A nanobody against a Streptomyces DUF1918 domain-containing protein

The starting design is a 118-residue nanobody that sits against the strands of its target, a DUF1918 domain-containing protein from Streptomyces, using both framework and loops. All structures and outcomes here are model predictions, not experimental results.

Target sequence: MQFKQGDKVICTLDGLEVEVEFGPVVSSVGNPSYLVKWSDGRSSLVWVGDLEPAPRFKVGQEVLYRDRAVELVSGPFLDSDGDLFWVVKGEKAHDQAWEMYMENV

Starting nanobody, numbered sequentially along the chain: QVQLQESGGGLVQAGGSLRLSCAASGTTSRITNMGWYRQAPGKEREFVATILKDGKAYYADSVKGRFTISRDNAKNTVYLQMNSLKPEDTAVYYCAVNERGRGSTFYWGQGTQVTVSS

Folding the sequences together gives this model.
């Protein structure tokens, strides 16, 4: 799991959304950390293990999935690689869809 | 190509239990998530549960606490233990798998009927 400057992520310690300002900062024996900024303007280094991708969407929302409209039914869920996926409904049936391929309508 | 074979469906009284199995065969090296969906008469096919390669599982709210999904990676087999069954669980249950790198591509089983009598 790797983040970039400008990414919105969730700090799992407090449940709040933060924005990545800089990183990763990696020592020869340590786990990577990111400098992140809270909405009140404070910044701190947070270990990557305490960060998750922030979902961009909510259940009930319609999104474009690879140019097809789908409705988000359940989620978000994290896969084994740390990527977000959702249960979606397209024409008739539920399926699973990864957020990295989704856009706003 | 992946072929899916479901088993374990049947008729059971309310409060009873059933265990569904689904074995995947063919080109299975790219399988990622394995899961179960169901379709009741007159309704859309709905998500029931999915299990990741690492064993993490996600459930629909309607089955949480009653159903348990598991998988055996060596056998490419997924299971659904269904306890405390209700008439509302009556449906055809479909096994489905995702492939690595394809996003939403599923292979689907033929379905197995579960009927819960009151």
């Amino acid at each position: 799991m790797q983040f970039k400057q400008g990414d919105k992520v969730i700090c799992t310690l407090d449940g709040l959304e933060v924005e990545v300002e800089f990183g990763p900062v990696v020592s020869s024996v340590g786990n990577p950390s990111y400098l992140v900024k809270w909405s009140d303007g404070r910044s701190s280094l947070v270990w990557v293990g305490d960060l998750e991708p922030a979902p961009r969407f909510k259940v009930g929302q319609e999104v474009l999935y690879r140019d097809r409209a789908v409705e988000l039914v359940s989620g978000p869920f994290l896969d084994s690689d740390g990527d977000l996926f959702w249960v979606v409904k397209g024409e008739k049936a539920h399926d699973q869809a990864w957020e990295m391929y989704m856009e706003n309508v | 190509q992946v072929q899916l074979q479901e088993s374990g469906g049947g008729l059971v009284q309310a409060g009873g239990s059933l265990r569904l199995s689904c074995a995947a065969s063919g080109t299975t090296s790219r399988i990622t998530n394995m899961g179960w969906y169901r379709q009741a008469p007159g309704k859309e096919r709905e998500f029931v549960a999915t299990i990741l390669k690492d064993g993490k599982a996600y459930y629909a709210d309607s089955v949480k606490g009653r159903f348990t999904i598991s998988r055996d990676n060596a056998k490419n087999t997924v299971y659904l233990q269904m306890n405390s069954l209700k008439p509302e669980d009556t449906a055809v249950y479909y096994c489905a798998v995702n492939e690595r790198g394809r996003g939403s591509t599923f292979y689907w089983g033929q379905g197995t009927q579960v009927t819960v009598s009151s």

The binder's Asn33 (CDR1), Tyr37 (framework) and Thr50 (CDR2) all hydrogen-bond to the target's Gln96. In the framework, Tyr37 and Phe47 lie against the target's His94, and Glu44 forms a salt bridge with its Lys89. Thr50, Leu52 and Tyr58 of CDR2 gather around the target's Phe85, while Ser104 and Phe106 of CDR3 touch its Tyr65 and Asp95 respectively. Each step mutates the best design so far and is compared with it.

For the Asn33→Leu variant, predicted affinity declines sharply. Leucine is about the size of asparagine but cannot supply its hydrogen bond to the target's Gln96. The variant has no reliable modelled placement, so blaming that bond is an inference.

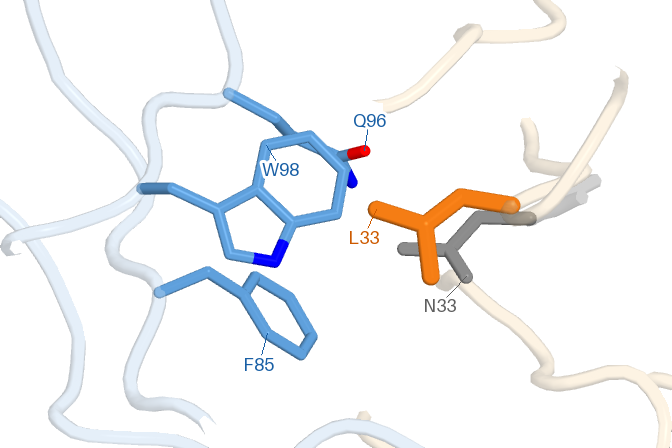
Asn33→Leu beside the target's Phe85, Gln96 and Trp98, with the old side chain gray, the new one orange and target residues blue. Throughout, dashed lines are the polar contacts of just the one model drawn; the text follows the consensus of the predictions, so the two can differ.

Asn98→Tyr, in CDR3, computes as flat for binding. Asparagine only grazes the target's Gln96 and Trp98, whereas the tyrosine ring rests on Trp98, and the binder's Arg100 gains salt bridges to the target's Asp79 and Asp83. The contacts do not explain why no gain follows, and the starting design stays.

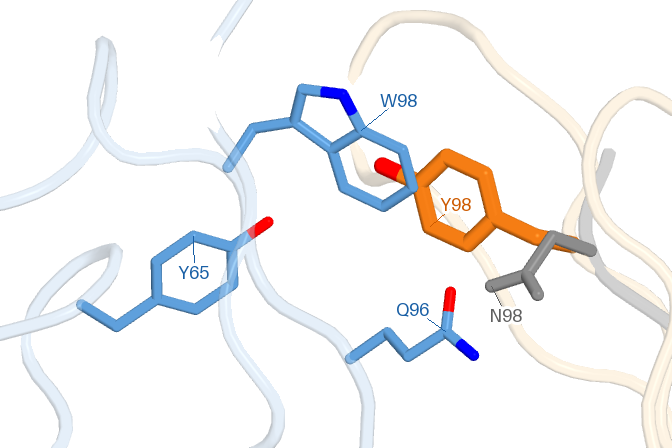
Asn98→Tyr with the target's Tyr65, Gln96 and Trp98.

Under Asn33→Leu + Ser104→Arg + Phe106→Tyr, predicted affinity moves downward. The bond to the target's Gln96 is again forfeited, a long cation replaces the serine by its Tyr65, and the ring against its Asp95 and Gln96 acquires a hydroxyl. The pose is uncertain. Asn33→Leu could account for the loss, leaving the other two hard to judge.

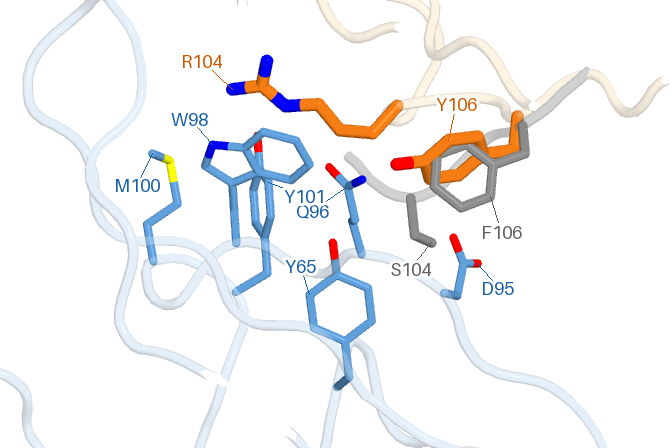
Ser104→Arg + Phe106→Tyr laid onto the earlier pose, near the target's Tyr65, Asp95 and Gln96.

In terms of predicted binding, Thr50→Tyr + Tyr58→Val + Gly103→Arg is a long way behind the best design so far. No dependable pose emerges. Tyrosine may be too large where Thr50 fits between the target's Phe85 and Gln96. Valine lacks the ring Tyr58 lays on the target's Phe77 and Phe85, and the hydroxyl that can bond to its Leu78 backbone. Arginine adds bulk where CDR3 scarcely meets the target. Any of these could contribute.

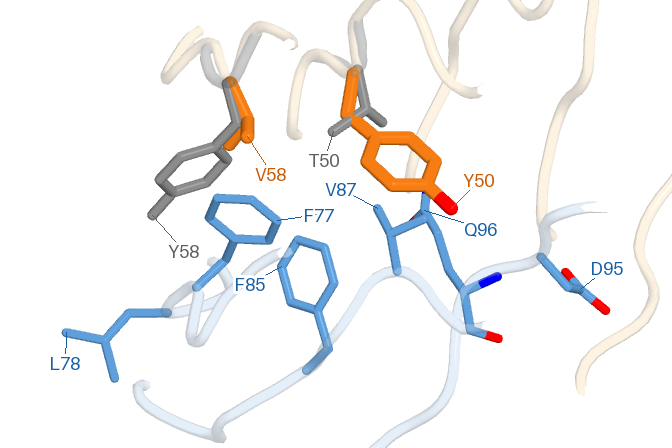
Thr50→Tyr + Tyr58→Val laid onto the earlier pose, by the target's Phe77, Leu78, Phe85 and Gln96.

Asn33→Tyr + Lys56→Arg + Phe106→Trp is expected to make the binder less potent. Its placement is unresolved. Lys56, in CDR2, has no stable contact to lose, but the other two mutations put larger rings beside the target's Gln96, which may crowd it and disturb the bond from position 33.

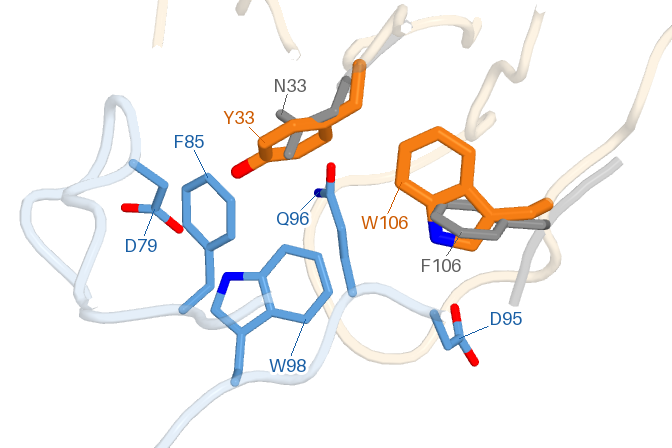
Asn33→Tyr + Phe106→Trp around the target's Asp95, Gln96 and Trp98.

With Arg100→Lys in CDR3, the modelled hold on the target is tighter. The arginine has no lasting contact, while lysine forms salt bridges with the target's Asp79, Asp81 and Asp83 and lies along its Trp98. Both are positive, so the compact ammonium tip probably fits this acidic cluster better. The mutation is carried forward.

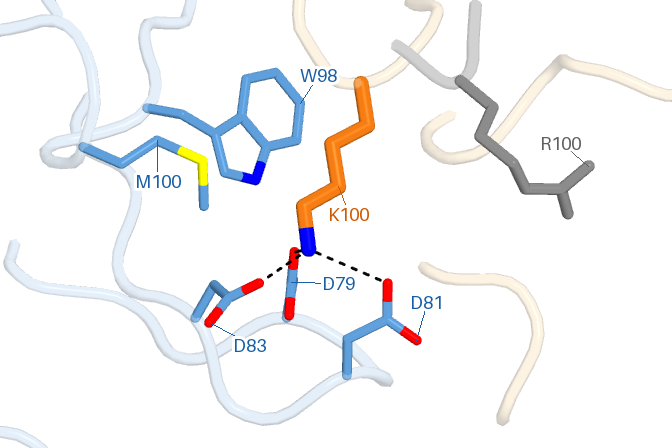
Arg100→Lys, with the old binder laid onto the new pose, among the target's Asp79, Asp81, Asp83 and Trp98.

For Asn33→Arg + Asp54→Gly + Arg102→Tyr, computed affinity falls steeply. In the best design so far, these three binder residues hydrogen-bond to the target's Gln96, Ser80 and Tyr65 respectively, the third through a backbone bond. The variant cannot be placed with confidence. It is another loss involving position 33, though the other mutations may share the blame.

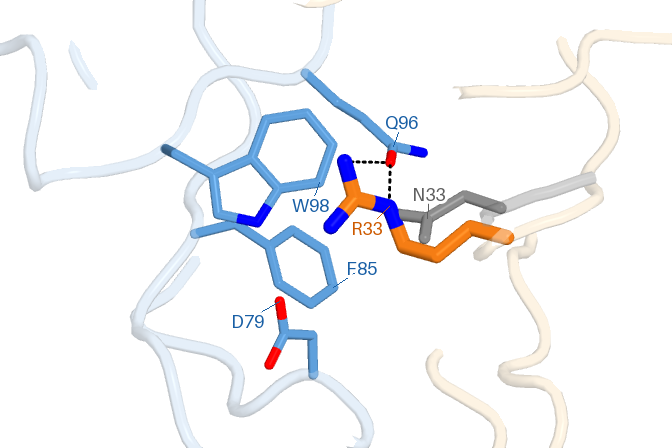
Asn33→Arg near the target's Asp79, Phe85, Gln96 and Trp98.

Leu52→Lys + Asn98→Asp computes as strongly negative for binding. Charges replace neutral side chains that lie against the target's Asp79 and Phe85 (Leu52) and its Gln96 and Trp98 (Asn98). Partly burying those charges may be costly, but without a trustworthy pose this is conjecture.

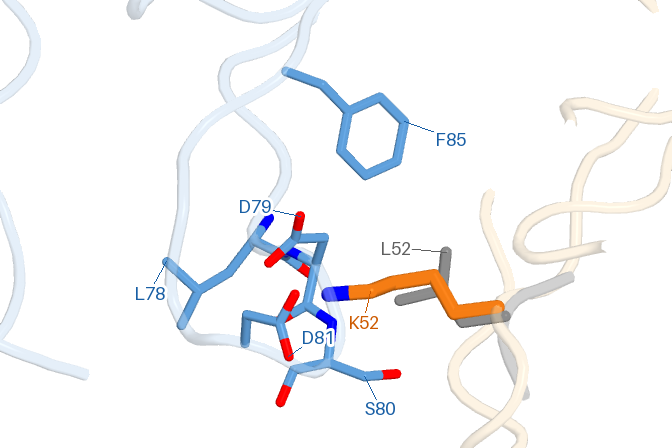
Leu52→Lys laid onto the earlier pose, beside the target's Asp79 and Phe85.

Under Lys100→Glu + Thr105→Ser, predicted affinity drops far, and the pose is again in doubt. Glutamate would face the three target aspartates that lysine pairs with, so repulsion is the likely cause. Serine keeps a hydroxyl like the one Thr105 offers the target's Asp95, but its effect is not isolated.

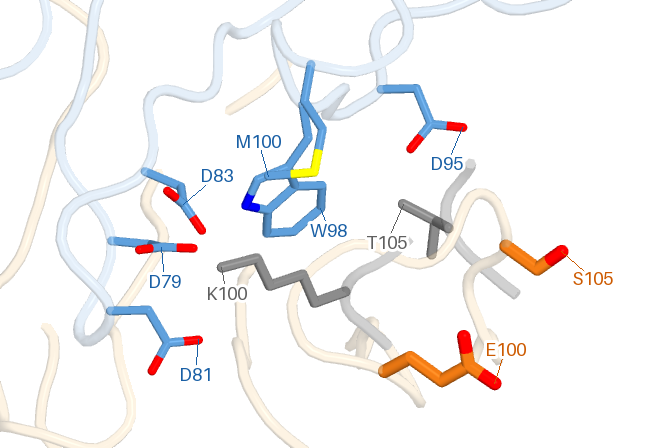
Lys100→Glu + Thr105→Ser laid onto the earlier pose, with the target's Asp79, Asp81, Asp83 and Asp95.

In terms of predicted binding, Leu52→Thr + Asn98→Tyr + Ser104→Ala is an improvement over the best design so far. The smaller threonine still touches the target's Asp79 and Phe85, and the binder's Asn33 now reaches Phe85 too. Tyr98 presents a broader surface to the target's Gln96 and Trp98, while alanine gives up a hydrogen bond to its Arg68. Since Asn98→Tyr alone was neutral on the starting design, no single mutation can be credited. All three are kept.

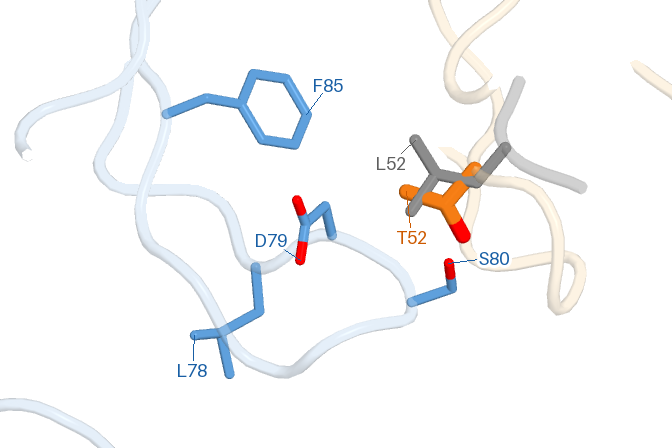
Leu52→Thr with the target's Leu78, Asp79, Ser80 and Phe85.

Gly103→Phe is expected to leave the binder about equally potent. Glycine hardly reaches the target, whereas the ring leans on the target's Arg66. However, the binder's Tyr98 loses contact with the target's Trp98, and its Glu46 with the target's His94. Gains and losses may cancel, and glycine stays.

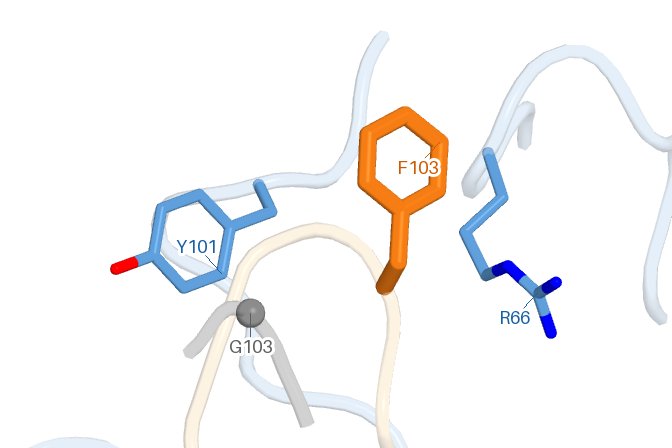
Gly103→Phe next to the target's Arg66 and Tyr101.

With Tyr58→Met + Tyr98→Leu, the modelled hold is much looser. Methionine still covers the target's Phe77 and Phe85, and leucine its Gln96 and Trp98, but the hydrogen bond from position 58 to the target's Leu78 backbone disappears. Greasy contact alone seems a poor substitute for one or both tyrosines.

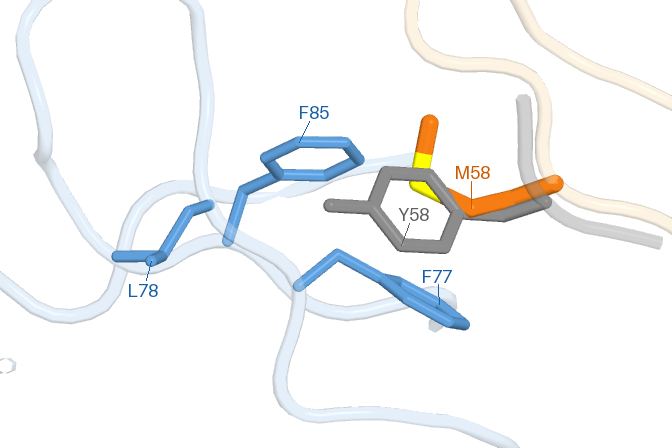
Tyr58→Met against the target's Phe77, Leu78 and Phe85.

For the Gly103→Leu variant, predicted affinity holds steady. Like phenylalanine, leucine reaches the target's Arg66 while the binder's Glu46 slips off the target's His94. This loop position appears to tolerate hydrophobic bulk without profiting from it, and the mutation is not adopted.

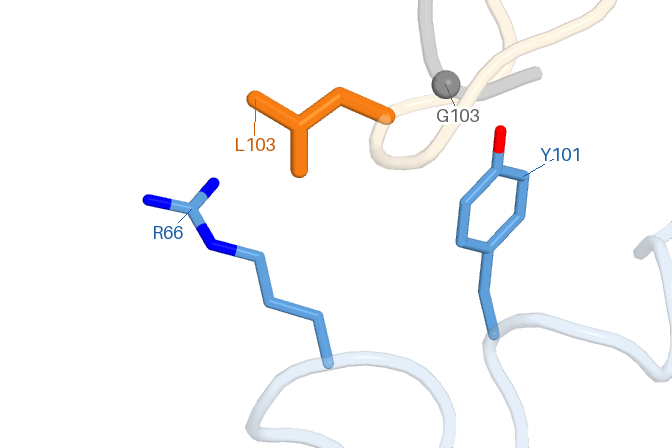
Gly103→Leu next to the target's Arg66 and Tyr101.

Thr52→Arg + Tyr58→Phe computes as heavily negative for binding and yields no convincing pose. Arginine brings a long charged chain to threonine's place by the target's Asp79 and Phe85. Phenylalanine keeps the ring at 58 but cannot hydrogen-bond to the target's Leu78 backbone. Either could be responsible.

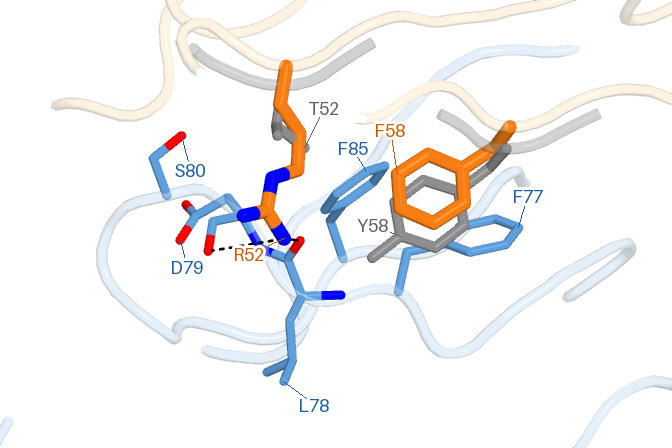
Thr52→Arg + Tyr58→Phe by the target's Phe77, Leu78, Asp79 and Phe85.

Under Gly101→Asp + Phe106→Ser, predicted affinity moves upward. The new aspartate only brushes the target's Tyr101, and serine gives up phenylalanine's contact with its Asp95. The gains lie elsewhere: the binder's Tyr37 meets that Asp95, Arg45 bonds to the target's His94 backbone, and Lys100 touches its Met100. Removing the ring may let the framework settle closer, although the two mutations are not separated. Both are carried forward.

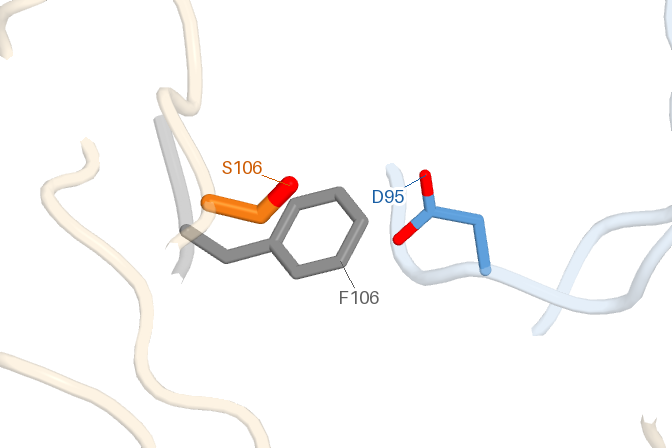
Phe106→Ser beside the target's Asp95.

In terms of predicted binding, Thr52→Lys is a step backward. Lysine stays against the target's Asp79 but leaves its Phe85, and it bonds to the target's Leu78 backbone while the binder's Tyr58 loses that bond. The binder's Lys56 also loses a bond to the target's Asp79 backbone. New backbone bonds to the target's Ser80 and Tyr101 apparently do not compensate, so threonine stays.

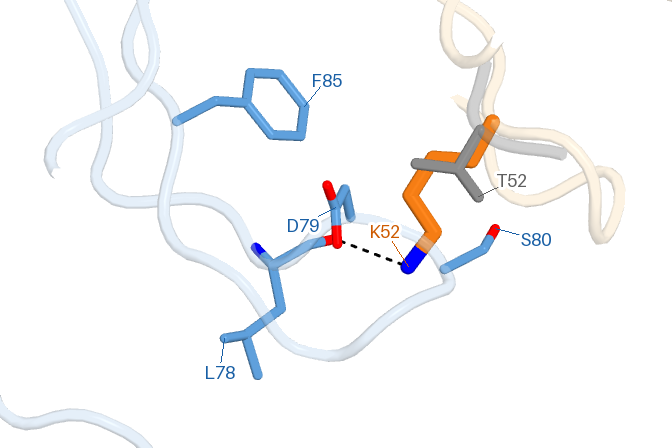
Thr52→Lys with the target's Leu78, Asp79, Ser80 and Phe85.

The best design overall carries Leu52→Thr + Asn98→Tyr + Arg100→Lys + Gly101→Asp + Ser104→Ala + Phe106→Ser. It is predicted to bind far better than the start, with moderate confidence in the modelled interface.

Final sequence: QVQLQESGGGLVQAGGSLRLSCAASGTTSRITNMGWYRQAPGKEREFVATITKDGKAYYADSVKGRFTISRDNAKNTVYLQMNSLKPEDTAVYYCAVYEKDRGATSYWGQGTQVTVSS

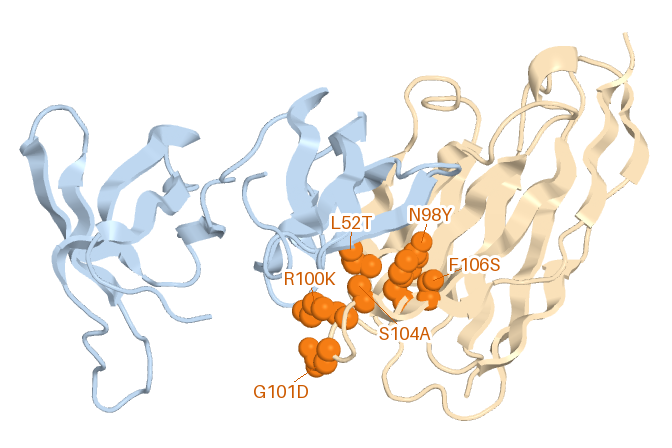
The final complex, with the target pale blue, the binder pale orange and side chains that differ from the start as orange spheres.

The predictions favor a binder that surrounds the target's Gln96 with hydrogen-bonding partners, here Asn33, Tyr37 and Thr50, and keeps framework residues 44 to 47 along the target's Lys89 to His94. The target's Phe77, Phe85 and Leu78 backbone suit a tyrosine at binder position 58, supplying both ring and hydroxyl, next to a compact, uncharged residue such as threonine at 52. The target's Asp79, Asp81 and Asp83 call for lysine at binder position 100, and its Trp98 accommodates a tyrosine at binder position 98. Small residues at 104 and 106 belong to improved designs, though only as parts of combinations.

The predictions disfavor replacing the binder's Asn33 and placing a long cation at 52. Variants that remove Tyr58 or put an acid at 100 also fare badly, always alongside other mutations. Hydrophobic bulk at 103 adds contact but no predicted affinity.